# Editing a Nanobody Against an SRPBCC Family Protein, Trial by Trial

The target is an SRPBCC family protein from an Acidimicrobiia bacterium.

Target sequence: MRVKLEVEVESDVAPELIRQALLDFSDRRPEIWPQLDPETYQVHWVDETSAEVTEGSPLPKVWSREHYDWSQPSTITWTAVESNFCTPGSHVSMDIAPNGAGGSRVAVTWDRTAANLRGRINLAVIRLGGNRLLSWATRKSLSDVAKAYAEHSP

Starting binder, a nanobody numbered sequentially along the chain shown: QVQLVESGGGVVQTGDSLMLSCTVSGHTLSELQAGWFRQTPRKQREFVAAIFRTLPSPIYGNSVKGRFTVSRDNAKNMVYLRMNSLKPEDTAVYFCAVAPPGGRFSVVNDDPDYWGQGTQVTVSS

The predicted pose of the binder on its target:
Amino acid sequence: MRVKLEVEVESDVAPELIRQALLDFSDRRPEIWPQLDPETYQVHWVDETSAEVTEGSPLPKVWSREHYDWSQPSTITWTAVESNFCTPGSHVSMDIAPNGAGGSRVAVTWDRTAANLRGRINLAVIRLGGNRLLSWATRKSLSDVAKAYAEHSP
Amino acid sequence: QVQLVESGGGVVQTGDSLMLSCTVSGHTLSELQAGWFRQTPRKQREFVAAIFRTLPSPIYGNSVKGRFTVSRDNAKNMVYLRMNSLKPEDTAVYFCAVAPPGGRFSVVNDDPDYWGQGTQVTVSS
């Protein structure tokens, strides 16, 4: 079972802040992205334009070891290397561009293939929600990012 | 030819603070990934902390987060490790390490391109 969704959203969050949040692999990452399970989160390595981290959620309990790549200036991609729900090569990408009003236009490709029953159940829920769910979740996540940085900004 | 020289090690008591320094020569520190590892005689080298050129925040090993702070001074070409609330388990030889642009700096059990000679930190009960 493969689910591929493509959406484009407008956000008031500046492109550089979205990029900063996506690439913040510090211990604060689960605070910036509230859906992340801090018990699962682990950084394995980082180089100039890529990193490998394990990320997951507590309910449902899913995790994926992701290869992040930011070698392209406006695009950040993360690809599953190992997971308890999706096959290796499953990936998400964000293309982040200025929208001319101080915010961003964000194009998201969500492309994962179920590896097992856990994955089929998880992906079926995501397929049912479709592009509307992905768009809503993306906007909410970016709003939460802006809120997290505003609370810690001097 | 990159060279790294650590300093600031010594013998301290449980609960003490200590600051390690690393002088980097032969390359501009601001273009490097830099950090600290530690080694005990019977264990593999353990990641402690690192600063990455392209990331907004440092990364810490689980055993030291909240207690240790890594920083750098690019004008002086120096990397620092502030160690607070030291425990006997922190006793180790501490190594400064760097990876050049395009080089991988592993957070788990890999070797960066360049290492210092190490400095001993001993924490007494």
């Amino acid at each position: 079972m493969r689910v591929k969704l493509e959406v484009e959203v407008e956000s008031d969050v500046a492109p550089e802040l979205i990029r900063q949040a996506l690439l913040d692999f510090s211990d604060r990452r689960p605070e910036i992205w509230p859906q992340l399970d801090p018990e699962t989160y682990q950084v394995h390595w980082v180089d100039e334009t890529s990193a490998e981290v394990t990320e997951g959620s507590p309910l449902p309990k899913v995790w994926s070891r992701e290869h992040y790549d930011w070698s392209q200036p406006s695009t950040i991609t993360w690809t599953a290397v190992e997971s308890n729900f999706c096959t290796p090569g499953s990936h998400v990408s964000m293309d982040i561009a200025p929208n001319g009003a101080g915010g961003s236009r964000v194009a998201v490709t969500w492309d994962r293939t179920a590896a097992n029953l856990r994955g089929r159940i998880n992906l079926a829920v995501i397929r049912l929600g479709g592009n509307r769910l992905l768009s809503w979740a993306t906007r909410k996540s970016l709003s939460d990012v802006a809120k997290a940085y505003a609370e810690h900004s001097p | 030819q990159v060279q790294l020289v650590e300093s600031g090690g010594g013998v301290v008591q449980t609960g003490d603070s200590l600051m390690l320094s690393c002088t980097v020569s032969g390359h501009t520190l601001s273009e490097l990934q830099a950090g600290w590892f530690r080694q005990t005689p019977r264990k593999q080298r353990e990641f402690v902390a690192a600063i990455f050129r392209t990331l907004p925040s440092p990364i810490y090993g689980n055993s030291v987060k909240g207690r240790f702070t890594v920083s750098r001074d690019n004008a002086k070409n120096m990397v620092y490790l502030r160690m607070n609330s030291l425990k006997p388990e922190d006793t180790a030889v501490y190594f400064c390490a760097v990876a050049p642009p395009g080089g991988r700096f592993s957070v788990v059990n890999d070797d960066p391109d360049y290492w210092g000679q190490g400095t001993q930190v001993t924490v007494s009960s």

Everything said here about structure or binding was computed, and none of it has been measured.

## Trial 1: Ser57Asn

We began with a single edit in the binder's second CDR loop, Ser57Asn. In the baseline, meaning the best design so far, the small Ser57 made only light contact with the target's Asp24 and Ser26.

The predicted effect was negative, and the baseline stayed as it was. The model could not place Asn57 reliably, so there were no new contacts to read. Asn is larger than Ser, and it may not have fitted the loop as it then stood.

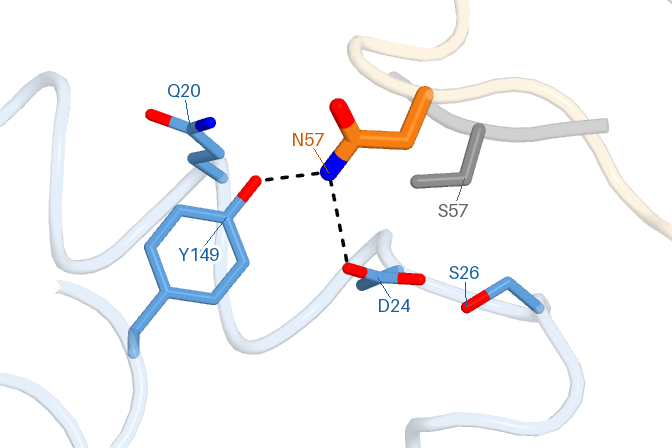
Ser57Asn in close-up, with the old side chain gray, the new one orange, and the target's Gln20, Asp24, Ser26 and Tyr149 blue. Dashes in these pictures mark polar contacts in a single prediction; the description keeps to bonds found in a majority of the models.

## Trial 2: Phe52Tyr and Thr54Ala

Two edits came together here, both in the second CDR. The binder's Phe52 rested against the target's Val46. Its neighbor Thr54 packed against Glu48, and its side chain hydrogen-bonded to that residue's backbone.

The pair was predicted to bind worse than the baseline, so neither edit was kept. Neither new side chain settled into a position we could trust. One candidate reason is the polar hydroxyl that Tyr brings near nonpolar Val46, but with two edits at once, neither can be blamed alone.

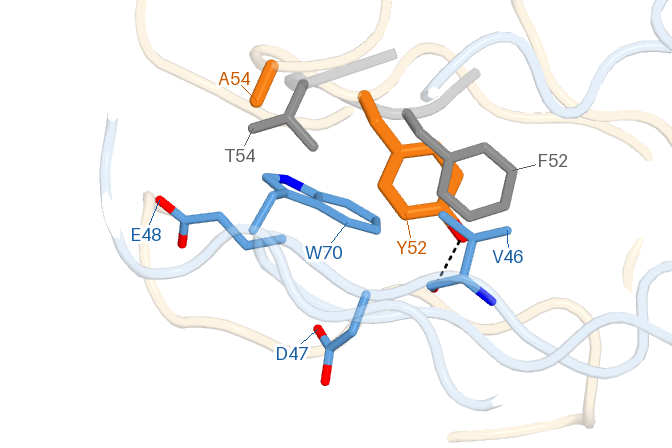
Phe52Tyr and Thr54Ala in close-up, with the target's Val46, Asp47, Glu48 and Trp70.

## Trial 3: Pro56Val

Next came Pro56Val, in the same loop. Pro56 sat against three target residues: Gln20, Leu23 and Asp24.

The modelled interaction got weaker, and Pro56 stayed in the baseline. Val56 had no dependable placement. Both residues are nonpolar, so polarity offers no ready answer, and the contacts do not explain the result.

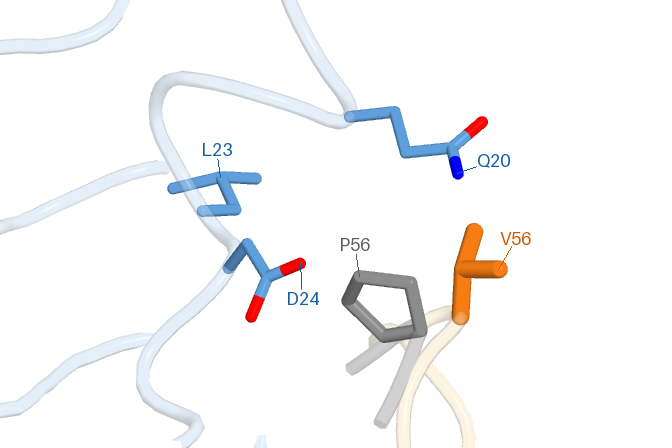
Pro56Val in close-up, with the target's Gln20, Leu23 and Asp24.

## Trial 4: Gly102Asn

This trial moved to the third CDR. Gly102, which has no side chain beyond a hydrogen, lightly touched the target's Glu48. The edit was Gly102Asn.

It was computed to be unfavorable, so Gly102 remained. The model left the position of Asn102 uncertain. A plausible reading is size: Asn puts a real side chain where there had been almost nothing.

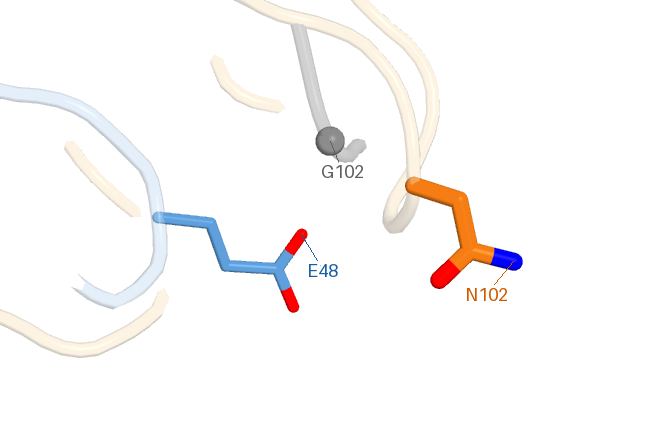
Gly102Asn in close-up, with the target's Glu48.

## Trial 5: Ile59Ala and Phe105Gly

Here one edit fell in each of two loops. In the second CDR, Ile59 packed against the target's Phe25 and Val43. In the third, Phe105 paired with Val46 through a hydrogen bond between the two backbones. The edits were Ile59Ala and Phe105Gly.

Together they were predicted to bind worse, and the baseline did not change. No trustworthy contacts emerged for either new residue. Both edits removed nonpolar bulk, which may have cost the binder some of its grip, though the trial cannot divide the loss between them.

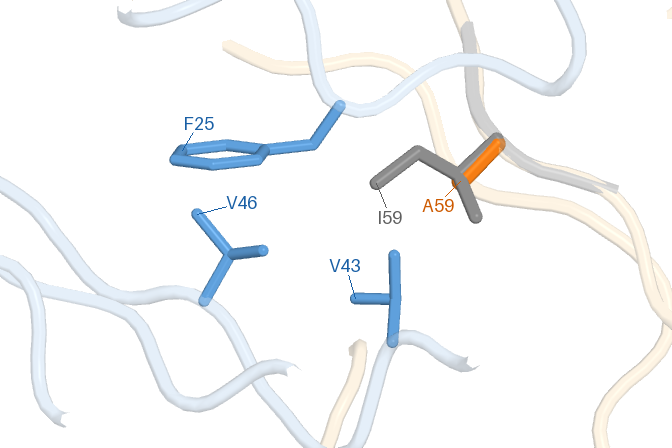
Ile59Ala in close-up, laid onto the earlier design's pose, with the target's Phe25, Val43 and Val46.

## Trial 6: Thr54Pro and Gly102Ser

Two positions already visited came up again, with different replacements. Thr54 still packed on Glu48 and hydrogen-bonded to its backbone, and Gly102 still brushed the same residue. The edits were Thr54Pro and Gly102Ser.

The predicted effect was negative once more, and both original residues stayed. The poses of Pro54 and Ser102 were too uncertain to interpret. Ser102, like Asn102 before it, added a side chain near Glu48 and may have crowded the spot, but Pro54 could equally have contributed.

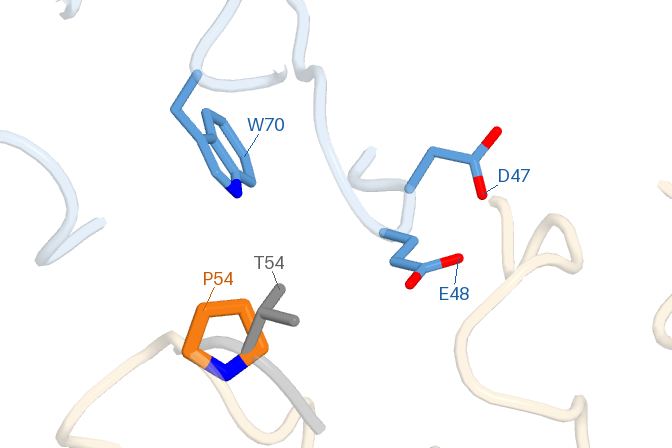
Thr54Pro in close-up, with the target's Asp47, Glu48 and Trp70.

## Trial 7: Ile59Val and Ser106Ala

The edits were Ile59Val, a modest trim, and Ser106Ala, which removes a hydroxyl. Ile59 packed on the target's Phe25 and Val43, while Ser106, in the third CDR, had slight contact with His44 and Trp45.

Against the baseline, the modelled interaction weakened, and neither edit was carried forward. Neither replacement could be placed with confidence. Val is a little smaller than Ile, so it may have covered less of the nonpolar surface at Phe25 and Val43. The effect of Ser106Ala cannot be separated from that.

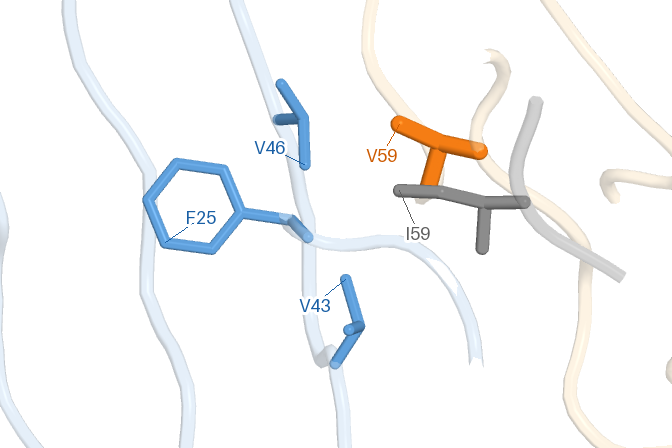
Ile59Val in close-up, with the target's Phe25, Val43 and Val46.

## Trial 8: Ser57Asn and Val107Leu

Ser57Asn returned, this time with a partner, Val107Leu. Ser57 lightly touched the target's Asp24 and Ser26. Val107, in the third CDR, packed on Val43, His44 and Trp45 and shared a backbone-to-backbone hydrogen bond with His44.

This pair was predicted to bind better, and both edits joined the baseline. Asn57 now hydrogen-bonded to Asp24 and packed against it, a sensible match between a polar side chain and a charged one. Leu107 kept its contact with Val43 and its backbone bond to His44. There were losses too: Arg104 gave up its salt bridge with Asp47, and Val108 its backbone hydrogen bond with His44. Since Ser57Asn alone had done worse in trial 1, the gain seems to have needed Leu107, though Val107Leu was never tested by itself.

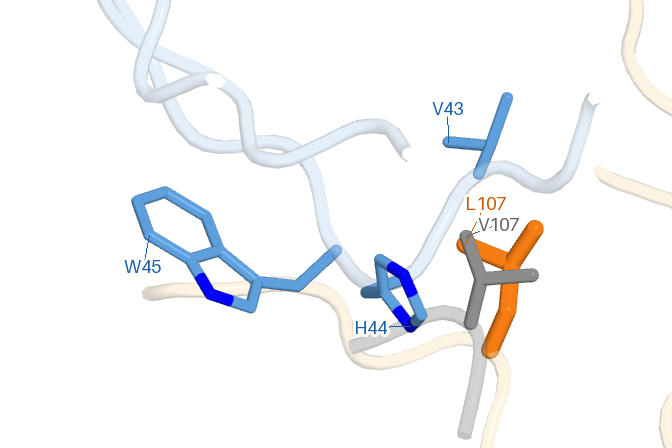
Val107Leu in close-up, with the target's Val43, His44 and Trp45.

## Trial 9: Arg104Ala

With Asn57 and Leu107 in place, the next edit was Arg104Ala, in the third CDR. In this baseline Arg104 packed against the target's Trp45.

The edit was predicted to bind far worse, and Arg104 stayed. Ala104 had no reliable pose. The edit removed both a long side chain and a positive charge, and either loss could matter on a stretch of target that includes the acidic Asp47 and Glu48.

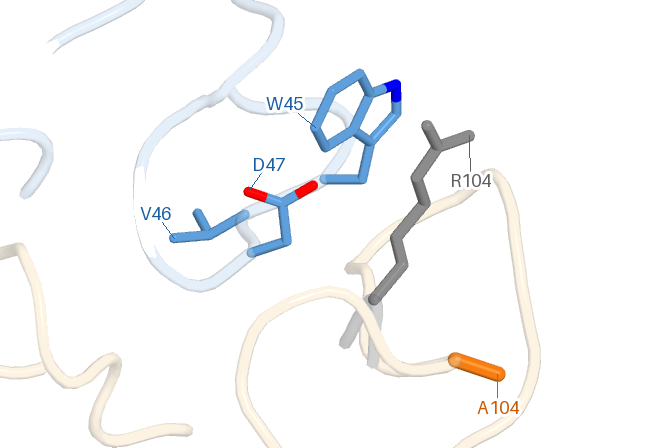
Arg104Ala in close-up, laid onto the earlier design's pose, with the target's Trp45, Val46 and Asp47.

## Trial 10: Pro101Arg

Pro101Arg also fell in the third CDR. Pro101 made only glancing contact with the target's Glu48, and the edit put a positive charge near that negative one.

It was computed to be unfavorable, so Pro101 was retained. Arg101 touched Glu48 no more firmly than Pro101 had. Meanwhile, other binder residues lost contacts: Arg53 with Glu48, Pro56 with Leu23, and Ile59 with Val43. The larger side chain may have disturbed its surroundings without earning a firm contact of its own.

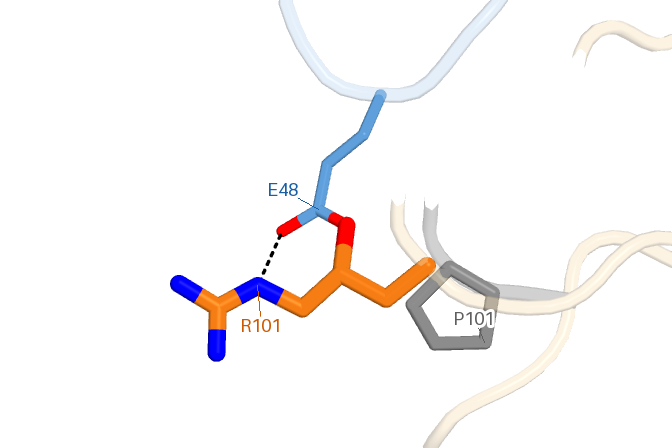
Pro101Arg in close-up, with the target's Glu48.

## Trial 11: Pro56Val

This edit had been tried in trial 3, before Asn57 and Leu107 were present. Pro56 again packed on the target's Gln20, Leu23 and Asp24.

On the new baseline the predicted effect was positive, and Val56 was carried forward. Yet Val56 packed only on Gln20, fewer partners than Pro56 had. The contacts therefore do not explain the gain. What the two trials do show is that the predicted value of this edit depended on the residues around it.

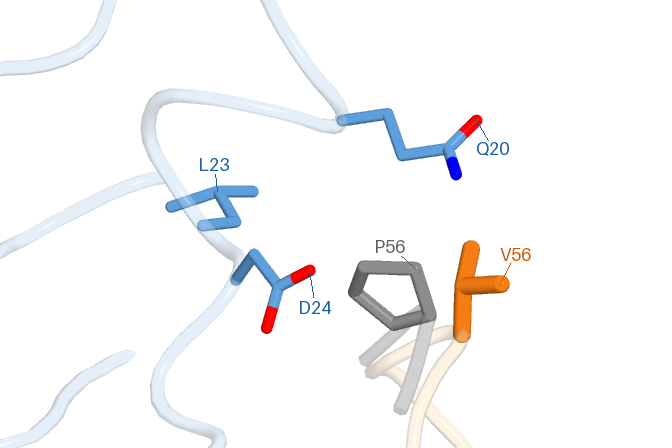
Pro56Val in close-up, with the target's Gln20, Leu23 and Asp24.

## Trial 12: Arg104Thr

We came back to Arg104, still packed on the target's Trp45, with the edit Arg104Thr. Thr is shorter than Arg and uncharged, but it keeps some polarity.

The modelled interaction became far weaker, and Arg104 was kept. Thr104 did not settle into a dependable position. Polarity alone, it seems, could not stand in for Arg's length and charge.

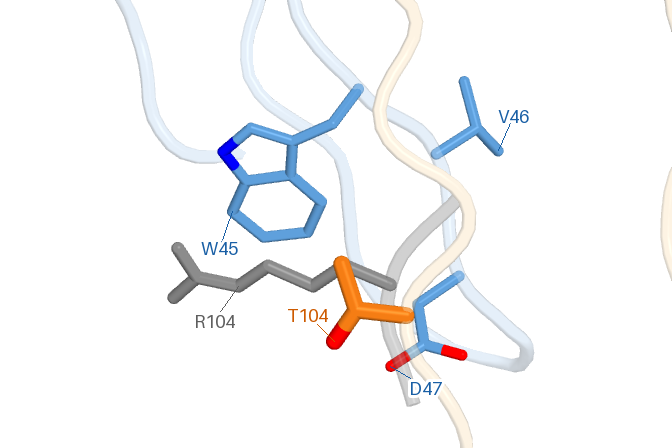
Arg104Thr in close-up, with the target's Trp45, Val46 and Asp47.

## Trial 13: Gln33Asn and Thr54Ala

Gln33 lies in the first CDR, and its side chain hydrogen-bonded to the backbone of the target's Asp47. Thr54 used its side chain in a similar way on Glu48, which it also packed against. The edits were Gln33Asn and Thr54Ala.

Together they were predicted to bind better, and both entered the baseline. Asn33 kept only faint contact with Val46 and Asp47, while Ala54 packed on Glu48 and Trp70. Both side-chain hydrogen bonds were gone. Nonpolar Ala54 may suit the aromatic Trp70, but neither edit was tested alone, so the credit stays shared.

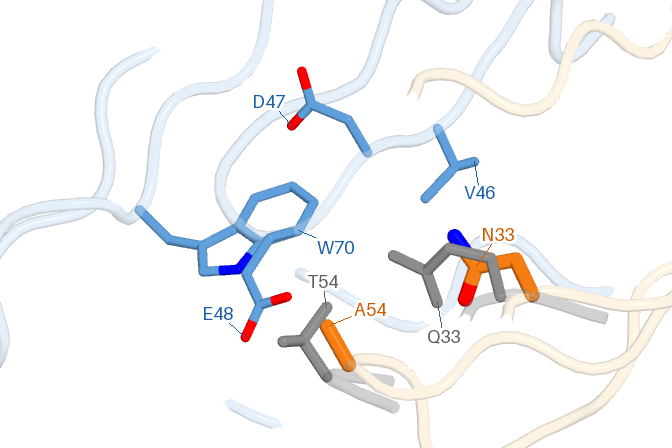
Thr54Ala and Gln33Asn in close-up, with the target's Val46, Asp47, Glu48 and Trp70.

## Trial 14: Pro112Leu

Pro112 sits late in the third CDR and had no steady contact with the target. The edit was Pro112Leu.

It was computed to be favorable, and Leu112 joined the baseline. It made no steady contact with the target either, so the interface offers no explanation. An indirect effect within the binder is possible, but nothing in the contacts shows one.

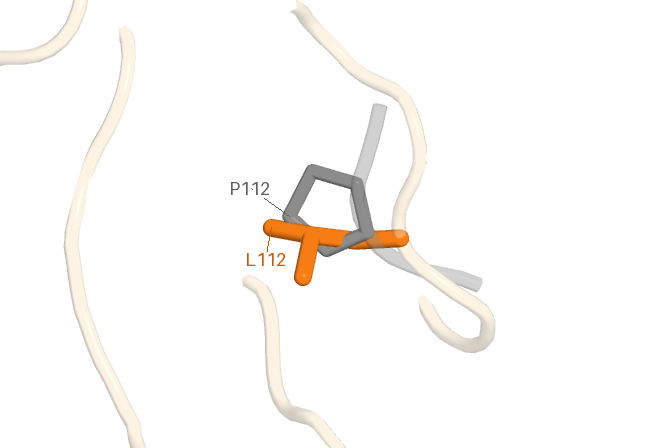
Pro112Leu in close-up, with no target residue near enough to be drawn.

## Trial 15: Val56Ala and Leu107Tyr

This trial paired Val56Ala with Leu107Tyr. Val56 packed on the target's Gln20. Leu107 packed on Val43 and His44 and held its backbone hydrogen bond with His44.

The pair was predicted to bind far worse, so Val56 and Leu107 remained. Neither new residue had a pose worth interpreting. Tyr brings a bulky ring and a polar hydroxyl to a place where Leu met nonpolar Val43, which may be a poor match. Ala56 is also smaller than Val, and its share is unknown.

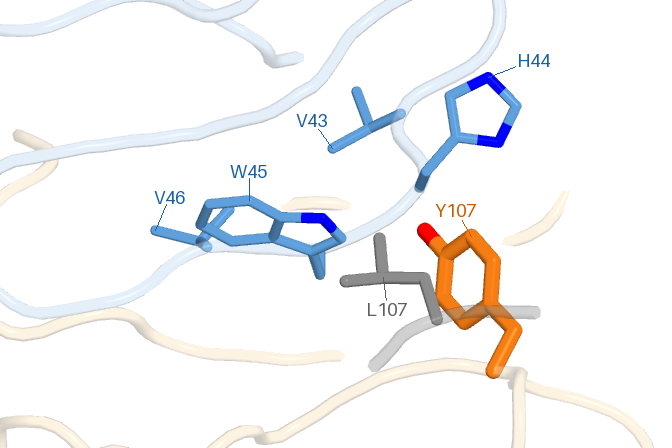
Leu107Tyr in close-up, laid onto the earlier design's pose, with the target's Val43, His44, Trp45 and Val46.

## Trial 16: Ala54Leu and Ile59Ala

Both edits lay in the second CDR. Ala54 packed on the target's Trp70, and Ile59 on Phe25 and Val43. The edits were Ala54Leu and Ile59Ala, one adding nonpolar bulk and the other removing it.

The predicted effect was strongly negative, and the baseline held. Leu54 packed on Glu48 instead of Trp70, and Ala59 only grazed Phe25 and Ser26. Elsewhere, Leu55 lost its packing on Val46, and Leu107 its packing on His44. Ala59 was probably too small to fill in for Ile, although Leu54 may have added to the damage.

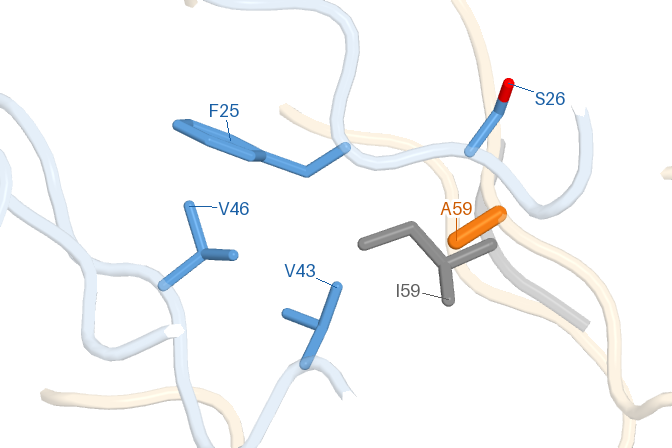
Ile59Ala in close-up, with the target's Phe25, Ser26, Val43 and Val46.

## Trial 17: Arg104Phe

Arg104 was edited again, now to Phe. The baseline residue packed on the target's Trp45, and Phe offered an aromatic ring for that same neighbor.

Arg104Phe was predicted to bind far worse and was not kept. The ring had no confident placement. Phe is a large residue, so loss of bulk is a weak explanation here, and loss of the positive charge is a likelier one.

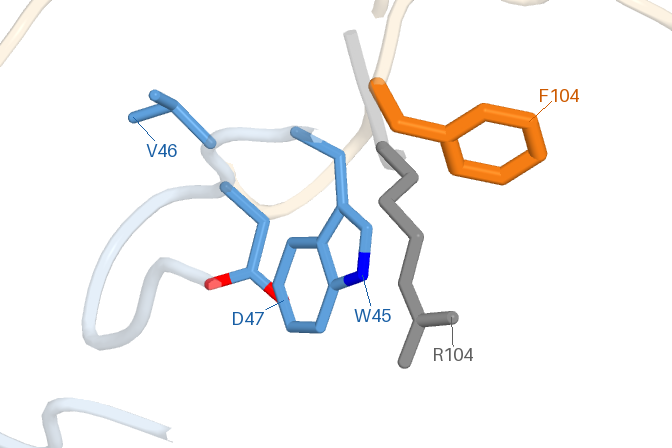
Arg104Phe in close-up, laid onto the earlier design's pose, with the target's Trp45, Val46 and Asp47.

## Trial 18: Arg104Trp

The edit was Arg104Trp, which puts the largest aromatic side chain where Arg104 had packed on the target's Trp45.

Again the modelled interaction got far weaker, and Arg104 stayed. Trp104 could not be positioned reliably. Like Ala, Thr and Phe, Trp lacks Arg's positive charge, the simplest feature that all four failures have in common.

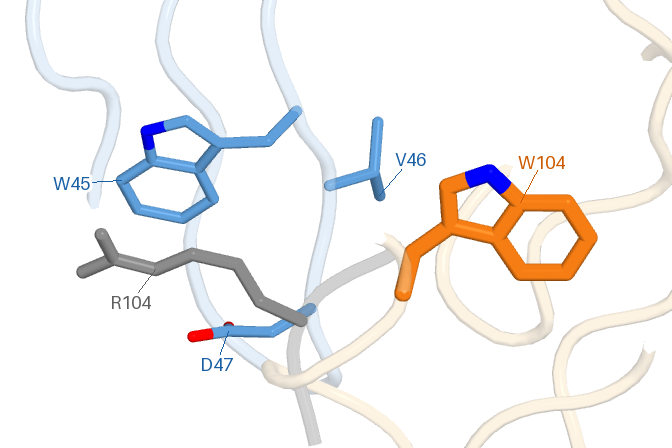
Arg104Trp in close-up, laid onto the earlier design's pose, with the target's Trp45, Val46 and Asp47.

## The overall best

The best design was the baseline set in trial 14. It carries Gln33Asn, Thr54Ala, Pro56Val, Ser57Asn, Val107Leu and Pro112Leu, and it is predicted to bind far better than the starting nanobody.

Best design: QVQLVESGGGVVQTGDSLMLSCTVSGHTLSELNAGWFRQTPRKQREFVAAIFRALVNPIYGNSVKGRFTVSRDNAKNMVYLRMNSLKPEDTAVYFCAVAPPGGRFSLVNDDLDYWGQGTQVTVSS

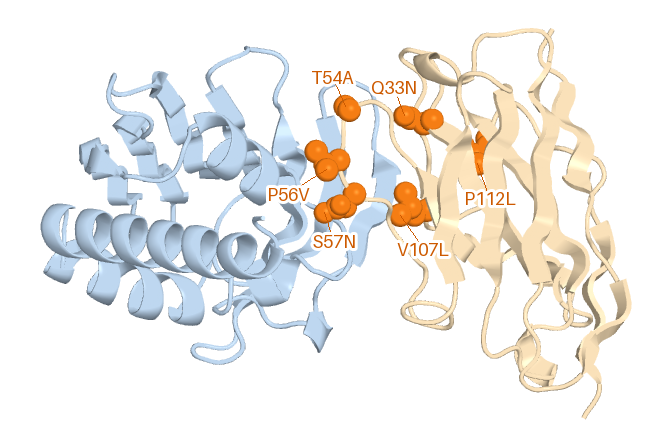
The whole final complex, with the target pale blue, the binder pale orange, and the side chains that differ from the start shown as orange spheres.

## What this target wants from a binder

The predictions favor, above all, Arg at position 104. Four replacements, small, polar and aromatic, were each far worse. In the final model Arg104 packs on the target's Trp45 without a salt bridge, so the role of its charge remains an inference.

Around it, the computed interface wants nonpolar side chains. Ile59 meets Phe25 and Val43, and every trial that shortened it did worse, though always alongside another edit. Leu suits position 107, against Val43 and His44, while Tyr there came out far worse in a joint trial. Phe52 on Val46, and Leu55 among Leu23, Phe25, Val46 and Trp70, complete this nonpolar patch. Leu55 was never edited, so its importance is read from contacts alone.

Polar and charged partners belong at the edges. Asn57 hydrogen-bonds to Asp24, and its benefit appeared only alongside Leu107. Arg53 forms a salt bridge with Glu48, but it was never edited either.

At position 54, small Ala is favored in the final setting, with the doubt that it arrived together with Asn33. Val56 helped only after the neighboring edits were in place, and Leu112 helped for reasons the contacts do not reveal.

As for what to avoid, the predictions disfavor replacing Arg104, trimming Ile59, and adding side chains at Gly102 or a second Arg near Glu48 at position 101. They also suggest retesting a rejected edit once its surroundings change, since Pro56Val went from unfavorable to favorable.